Refining a minibinder against the regulatory protein RecX

How can a small protein grip a surface that is partly oily and partly charged? The site on RecX from Chthonomonas considered here mixes leucine, alanine and tryptophan with arginines and aspartates. A binder has to cover the nonpolar groups without leaving nearby charges stripped of both water and partners.

The RecX sequence is: MDEERLKTARAIALRALARSACSQAQIERRLAKHGCPDDIIAQVIEELKARGWLDDARFAQDWVADRADRKRYGRRRLVEELKARGLTQDLLETTLPPLDPEAELQRARAAVARRWPPGSLAHLEGEALLAEKRRCAAFLARRGFDNTIIKKVLEELTSK

The starting 85-residue minibinder is: MTELEKLALKILLEALEALKNNEEFKLKEGPYSAKVTKKRVKAKFILDGKEYERKFDITGQSPLSIYDQIVIVLYVLKAEYEEDQ

Structure prediction before any mutation:
């Protein structure tokens, strides 16, 4: 009886992994949704980890490597997305590479380039300048860039 | 190394070489076939007029992660055929 439940749970987990890489929490949620008991879930998770098919550190590294450039997100936003997928702050701190400020700055430049090209605010002053700086800063903050990066981008937009 | 692991490694290594040349990679070996682009792997199992297919996105994944996912997909395709027998 436990062997049949394990077999079913393994098949569910493997079919999910065949579709895309998953975090441990994603597989646990899927198995729980299908009514798998907690001890069966734990056993399947340990089997997948032993095979190397479930690895949250590698999942986080791949997530950041892909989405930083494709979505043009700052590090803070990427960490929020990984936490939503069940990864812990401690794992992320030990697993992710150190922040690279130049790469972050280039991503922030790319994120705003269409709406705020370099020098695009150079003709503004007073209230109009402050309003556009606030809009750009808010946009970058929502994408997860820190204040140091935001400040540098705003300086570049106002330079002549 | 199992036969599916050998096939998955062959698919990965040859696809990486084709992608360096901006080419799609295609392979057929026994009942298995695979197509690899910069964004996606599609794998099929075709035997006795029955066809099973799975595909997955590889954008931003490391070669090791892609290899593991190819192995899993080939295993699932084989298992689906066997379940229908």
């Amino acid at each position: 009886m436990d062997e049949e439940r394990l077999k079913t749970a393994r098949a569910i987990a493997l079919r999910a992994l065949a579709r895309s890489a998953c975090s441990q929490a994603q597989i646990e949620r899927r198995l729980a949704k299908h009514g798998c008991p907690d001890d069966i879930i734990a056993q399947v998770i340990e089997e997948l980890k032993a095979r190397g098919w479930l690895d949250d550190a590698r999942f986080a590294q791949d997530w950041v490597a892909d989405r930083a450039d494709r979505k043009r997100y700052g590090r803070r936003r990427l960490v929020e997305e990984l936490k939503a997928r069940g990864l812990t702050q401690d794992l992320l701190e030990t697993t992710l590479p150190p922040l690279d400020p130049e790469a972050e700055l280039q991503r922030a430049r790319a994120a705003v380039a269409r709406r705020w090209p370099p020098g695009s605010l150079a003709h503004l002053e007073g209230e109009a300048l402050l309003a556009e700086k606030r809009r750009c800063a808010a946009f970058l903050a929502r994408r997860g860039f820190d204040n140091t990066i935001i400040k540098k981008v705003l300086e570049e937009l106002t330079s002549k | 190394m199992t036969e599916l692991e050998k096939l998955a490694l062959k698919i990965l290594l040859e696809a990486l070489e084709a992608l360096k040349n901006n080419e799609e990679f295609k392979l057929k070996e026994g009942p298995y076939s695979a197509k690899v682009t910069k964004k996606r792997v599609k794998a099929k199992f075709i035997l006795d007029g029955k066809e099973y297919e799975r595909k997955f996105d590889i954008t931003g994944q490391s070669p090791l992660s892609i290899y593991d996912q190819i192995v899993i997909v080939l295993y699932v395709l084989k298992a689906e055929y066997e379940e229908d027998q």

All structures and binding effects described here are computed, and none is measured.

The binder meets RecX mainly through its second helix. There, Val71, Ile72, Val73, Tyr75 and Val76 cover a patch formed by the target's Leu14, Leu17, Ala18 and Trp53. Around this patch, binder Ser65 and Gln69 make hydrogen bonds, while Asp68 and Glu83 pair with the target's Arg58 and Arg15, respectively. Each trial alters the reference, meaning the best design so far, and is compared with it.

Trial 1 makes the change Asp68Glu in the second helix, and the variant is predicted to bind worse. The aspartate forms a salt bridge with the target's Arg58. Glutamate keeps the charge and adds a methylene group, but the variant has no reliable modelled pose, so contacts cannot explain the result. The starting design remains the reference.

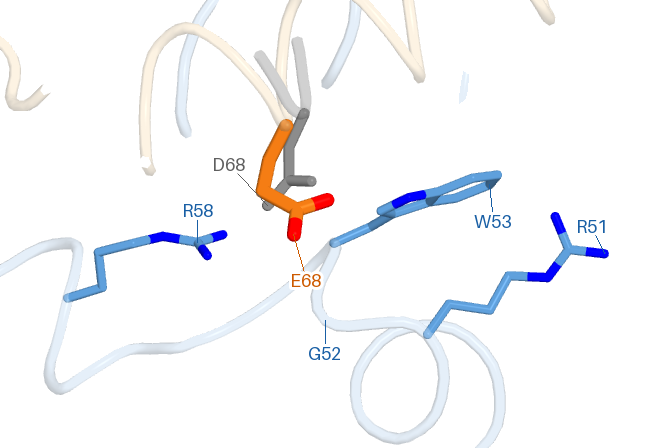
Asp68Glu beside the target's Arg51, Trp53 and Arg58, with the old side chain in gray, the new one in orange and target residues in blue. In every panel, a dashed line is a polar contact in that particular model; the discussion ignores those that don't recur across predictions.

Trial 2 combines Gln61Met, Asp68Glu and Glu80Asp, and outperforms the reference in silico. Loop residue 61, which had no steady contact, now grazes the target's Asp62. Glu68 trades the Arg58 salt bridge for a hydrogen bond to the target's Trp53, and the shorter Asp80 turns a faint contact with the target's Arg15 into a salt bridge. Binder Val76 also gains packing on Ala18 of RecX, while Tyr75 leaves Leu14. No single change can take the credit, but Asp68Glu evidently fares differently in company than alone. All three are carried forward.

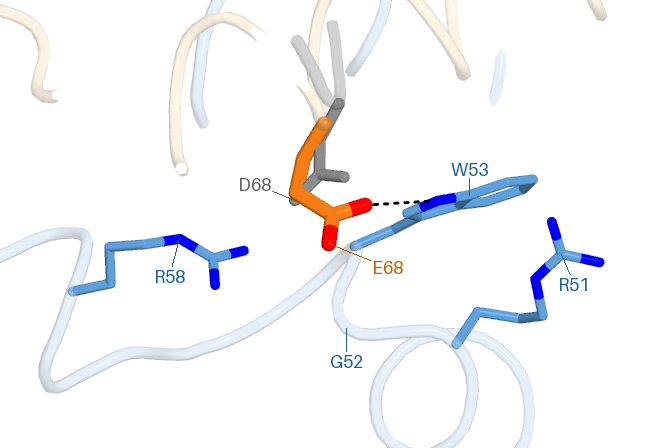
Asp68Glu with the target's Arg51, Gly52, Trp53 and Arg58.

Trial 3, Ile72Ser, is strongly disfavored by the calculation. Ile72 sits mid-helix against the target's Leu17, Ala18 and Trp53, and with serine there the binder finds no dependable pose. A small polar side chain probably leaves the center of the nonpolar patch unfilled, so isoleucine stays.

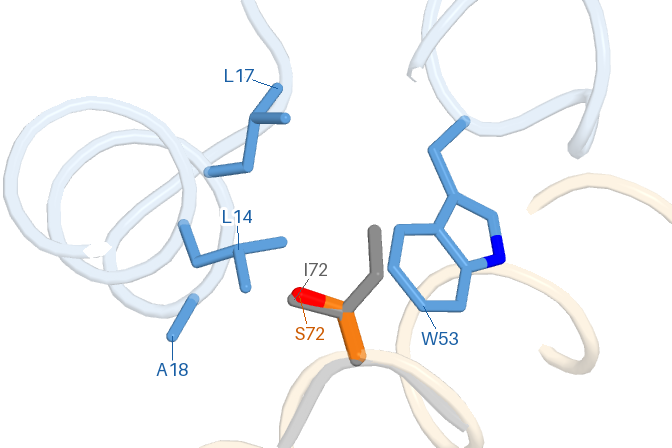
Ile72Ser, laid onto the earlier pose, with the target's Leu14, Leu17, Ala18 and Trp53.

Trial 4 introduces Ile72Trp and Val76Tyr, which together are expected to hurt badly. Ile72 and Val76 lie a helical turn apart, the valine resting on the target's Leu14 and Ala18. Again no trustworthy pose emerges. Large rings may not fit where compact branched side chains do, although the pair does not reveal which change is responsible. Neither is kept.

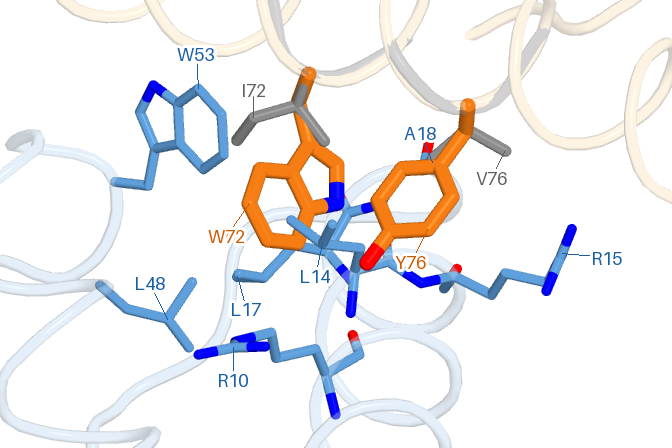
Ile72Trp and Val76Tyr, laid onto the earlier pose, with target residues including Leu14, Leu17, Ala18 and Trp53.

With Thr59Arg, trial 5 is predicted to bind better. The threonine, in the loop before the second helix, only brushes the target's Asp66 and Arg70. The longer arginine packs against Arg70, despite bringing like charges together. Arginines can stack their flat guanidinium groups, and the nearby Asp66 might soften the repulsion, but both ideas are inferences. This variant becomes the reference.

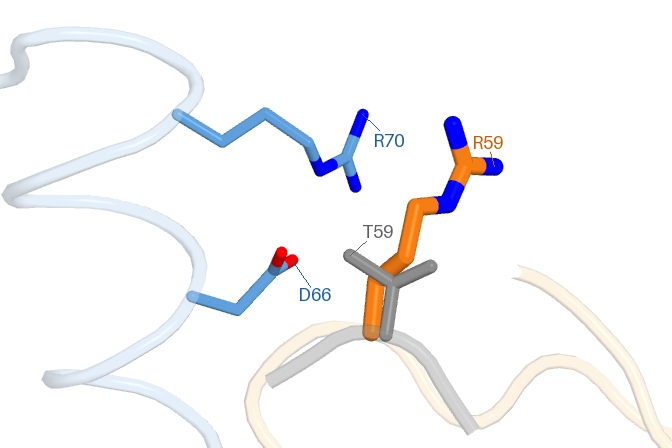
Thr59Arg near the target's Asp66 and Arg70.

Trial 6 pairs Val73Ala with Tyr75Ile, and the calculation favors the result. At position 73, packing on the target's Ala18 fades to a light touch. Tyr75 by now rests on the target's Trp53, and isoleucine keeps that contact. Elsewhere, binder Glu68 gains a salt bridge to Arg51 of RecX. The smaller side chains may let the helix settle more comfortably, though their effects cannot be separated. Both join the reference.

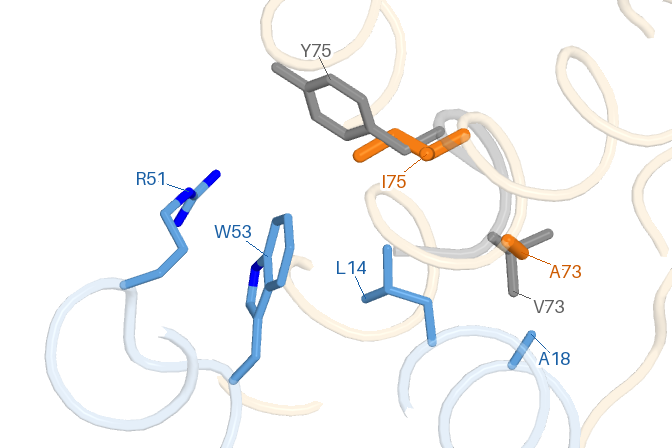
Tyr75Ile and Val73Ala with the target's Leu14, Ala18, Arg51 and Trp53.

In trial 7, Arg59Tyr, Ala73Met and Glu83Trp together underperform in silico. Tyr59 still packs on the target's Arg70, and Met73 makes hardly more contact with the target's Ala18 than alanine does. Near the end of the helix, Trp83 gives up a salt bridge to the target's Arg15 for a glancing contact. That lost charge pair is a plausible cost, though the other changes may contribute, and all are discarded.

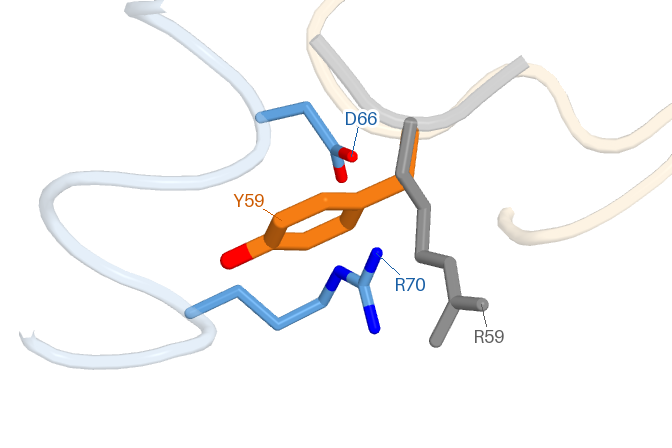
Arg59Tyr beside the target's Asp66 and Arg70.

Trial 8 tests Gln69Ile alone, and predicted binding is far worse. The glutamine's side chain hydrogen-bonds to the backbone of the target's Leu17. Isoleucine has no group that can do this, and merely skims Leu17, Ser20 and Ala21. The salt bridges from binder Glu5 and Glu68 to the target's Arg51 also disappear, suggesting that Gln69 helps position the whole binder. The glutamine stays.

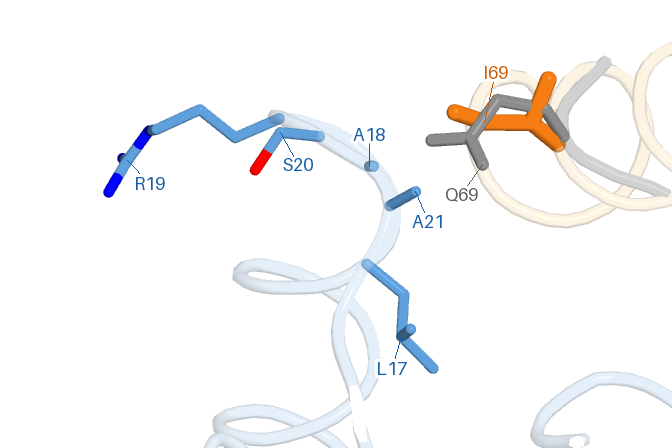
Gln69Ile against the target stretch from Leu17 to Ala21.

Trial 9, Ala79Asp, leaves predicted binding about the same. Both side chains sit on the second helix just within reach of the target's Arg15, and the aspartate forms no salt bridge. Binder Asp80 and Glu83 already pair with that arginine, so another acid may have little to add. The reference keeps alanine.

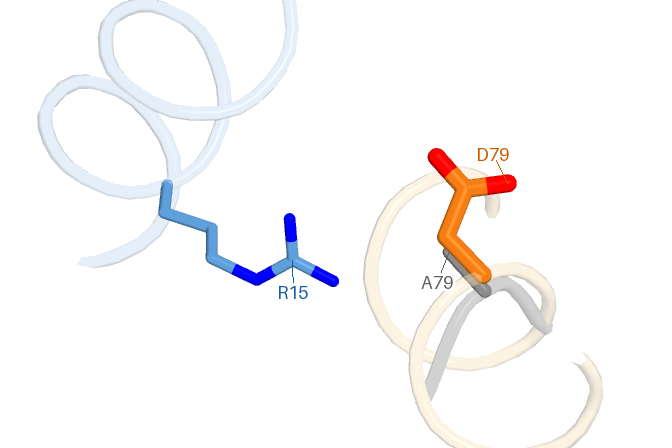
Ala79Asp near the target's Arg15.

Trial 10 brings together Tyr32Phe, Arg59Thr and Leu64Lys, a set expected to hurt. Position 32, on the second strand, has no steady target contact in either form. Thr59 loses the packing on the target's Arg70 and only grazes Asp66, reversing the change favored in trial 5. Early in the second helix, Lys64 replaces a faint contact with the target's Arg58 by a close approach of like charges, which may add to the cost. The reference stands.

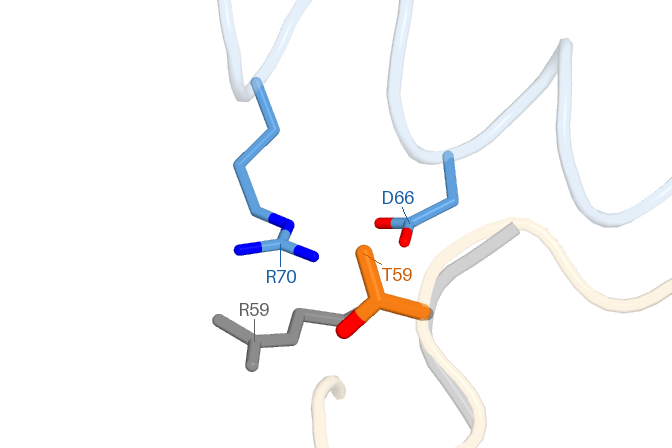
Arg59Thr with the target's Asp66 and Arg70.

Trial 11 makes Arg54His, Glu68Leu and Asp80His, and performs about as well as the reference in silico. On the fourth strand, His54 keeps the packing on the target's Ala18 and removes a positive charge from beside Arg15. Leu68 loses the salt bridge to the target's Arg51 and the hydrogen bond to Trp53, and His80 loses its bridge to Arg15. Binder Gln69, meanwhile, gains a hydrogen bond to the backbone of the target's Ala18. Gains and losses may cancel, so a tie does not show that each change is harmless. None is adopted.

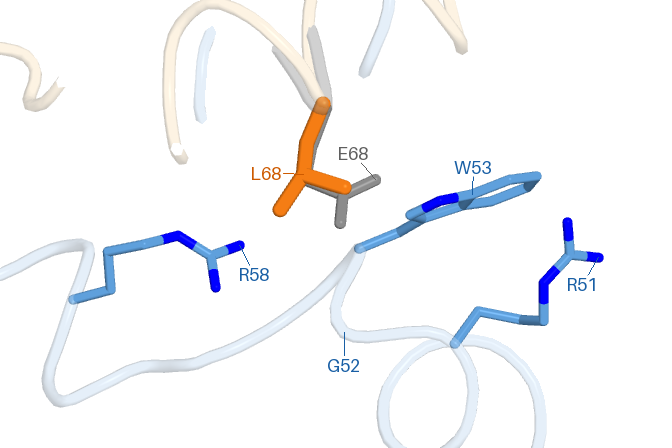
Glu68Leu among the target's Arg51, Gly52, Trp53 and Arg58.

Trial 12, with Gln69Val, Val71Ile and Asp80Tyr, is predicted to bind far worse. The binder shifts to a different pose, giving up the contacts these positions made with the target's Leu17, Trp53 and Arg15. Val69 now lies against the target's Asn147, Tyr80 meets Ala138 and Arg142, and Ile71 has no steady partner. Losing Gln69 is a likely contributor, given trial 8, but it is not isolated here. The changes are dropped.

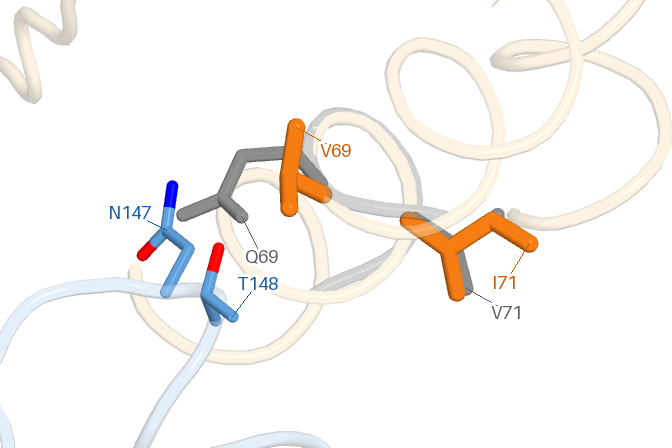
Gln69Val and Val71Ile near the target's Asn147 and Thr148, with the old binder laid onto the new pose.

Trial 13 tries Arg59Gln, which the calculation disfavors. Glutamine still packs on the target's Arg70 and removes the like-charge pairing, so the contacts alone do not explain the loss. Touching Arg70 seems not to be enough, and arginine's length or guanidinium group may matter. Arg59 is retained.

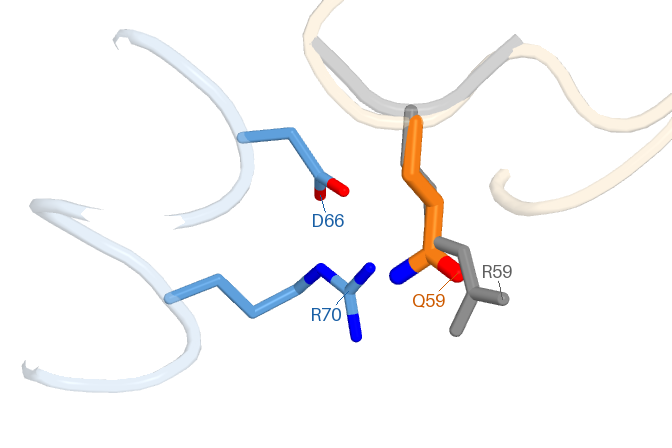
Arg59Gln next to the target's Asp66 and Arg70.

Arg59Ser, in trial 14, also underperforms in silico. Like threonine, serine makes only slight contact with the target's Asp66 and does not pack on Arg70, probably because it is too short. The reference is unchanged.

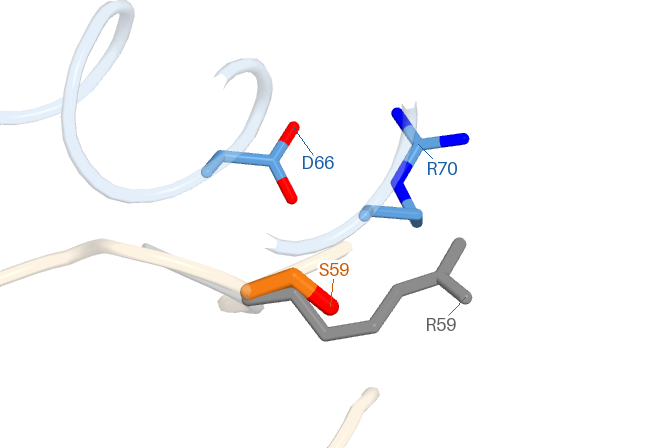
Arg59Ser with the target's Asp66 and Arg70.

Trial 15 combines Lys55Arg, Gln69Leu and Glu83Gly, and is expected to hurt greatly. In the reference, Lys55 on the fourth strand only brushes the target's Ala18 and Arg19, whereas Gln69 bonds to the backbone of Leu17 and Glu83 pairs with Arg15. The variant has no reliable pose to inspect. Removing both polar anchors is a reasonable explanation, and the changes are set aside.

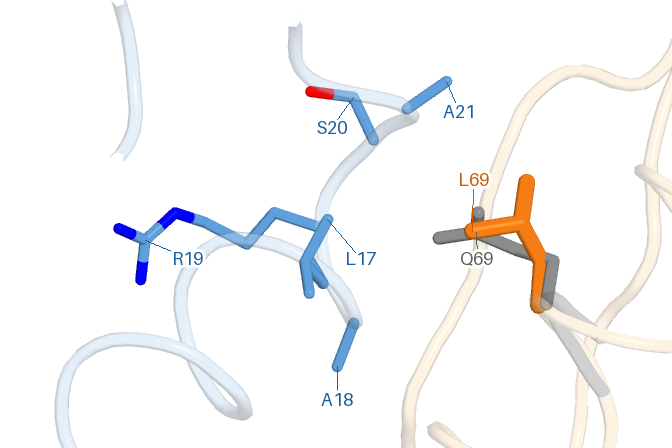
Gln69Leu, laid onto the earlier pose, with the target stretch from Leu17 to Ala21.

In trial 16, Arg59Thr with Pro63Asp is heavily disfavored by the calculation. Thr59 packs on the target's Asp66 instead of Arg70, and binder Glu68 loses its salt bridge to the target's Arg51. Position 63, at the start of the second helix, has no steady target contact before or after. Proline may help shape that junction, but its role is not tested alone. Neither change is carried forward.

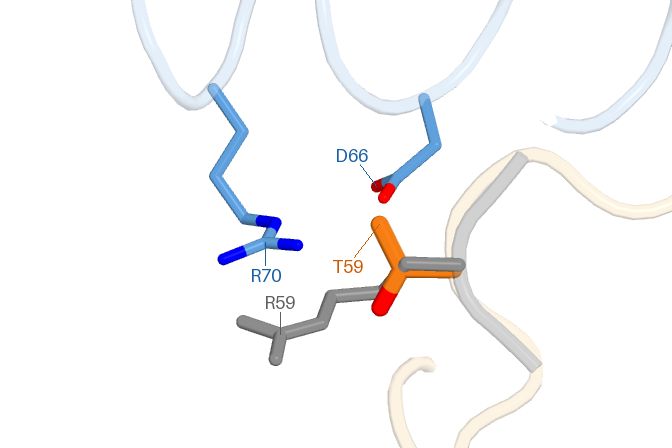
Arg59Thr near the target's Asp66 and Arg70.

Trial 17 makes Met61Tyr and Glu68Trp, and the pair is predicted to bind worse. Tyr61 keeps the loop's packing on the target's Asp62 and adds Ala21, while binder Gln69 gains packing on the target's Ser20. Trp68 still lies against the target's Trp53, but no longer hydrogen-bonds to it or pairs with Arg51, and binder Glu5 loses its Arg51 bridge too. The added packing apparently fails to repay the lost polar contacts, and the reference stays.

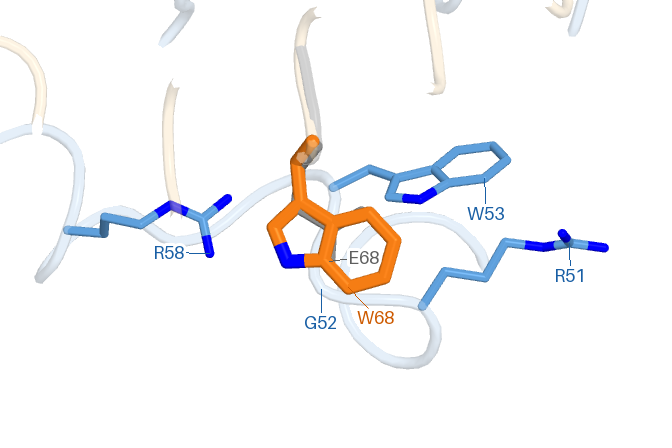
Glu68Trp beside the target's Arg51, Gly52, Trp53 and Arg58.

The best design overall is the one from trial 6, carrying Thr59Arg, Gln61Met, Asp68Glu, Val73Ala, Tyr75Ile and Glu80Asp. It is predicted to bind far better than the starting design, and its interface is modelled with confidence.

Its sequence is: MTELEKLALKILLEALEALKNNEEFKLKEGPYSAKVTKKRVKAKFILDGKEYERKFDIRGMSPLSIYEQIVIALIVLKADYEEDQ

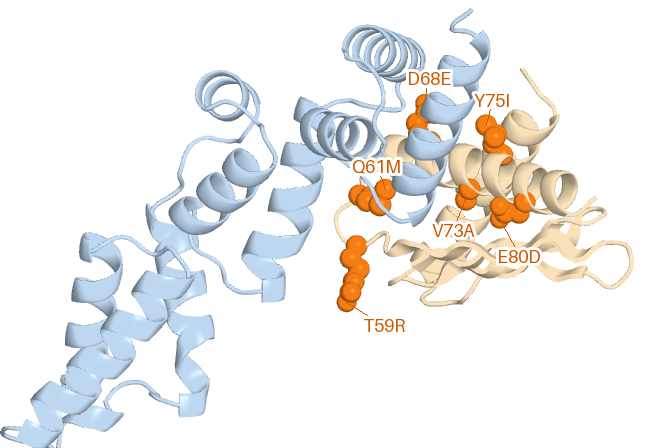
The final complex, with the target in pale blue, the binder in pale orange and the side chains that differ from the start as orange spheres.

The predictions favor a binder that covers the target's Leu14, Leu17, Ala18 and Trp53 with compact, branched nonpolar side chains. Ile72 is central, supported by Val71, Ile75 and Val76, and alanine suffices at 73. Beside this core, they favor Gln69 for its hydrogen bond to the target's backbone, and arginine at 59 against the target's Arg70, despite the shared charge. At the rim, the favored design sets acids against the target's arginines, with Glu5 and Glu68 at Arg51 and Asp80 and Glu83 at Arg15, though the evidence for each alone is weaker. Binder Met61, Ser62 and Ser65 complete the interface around the target's Asp62.

The predictions argue against a small polar residue at 72, large aromatics at 72 and 76 together, nonpolar replacements for Gln69, and glutamine, serine or threonine at 59. They show no gain from an extra acid at 79, and they suggest caution before trading the rim's salt bridges for bulk.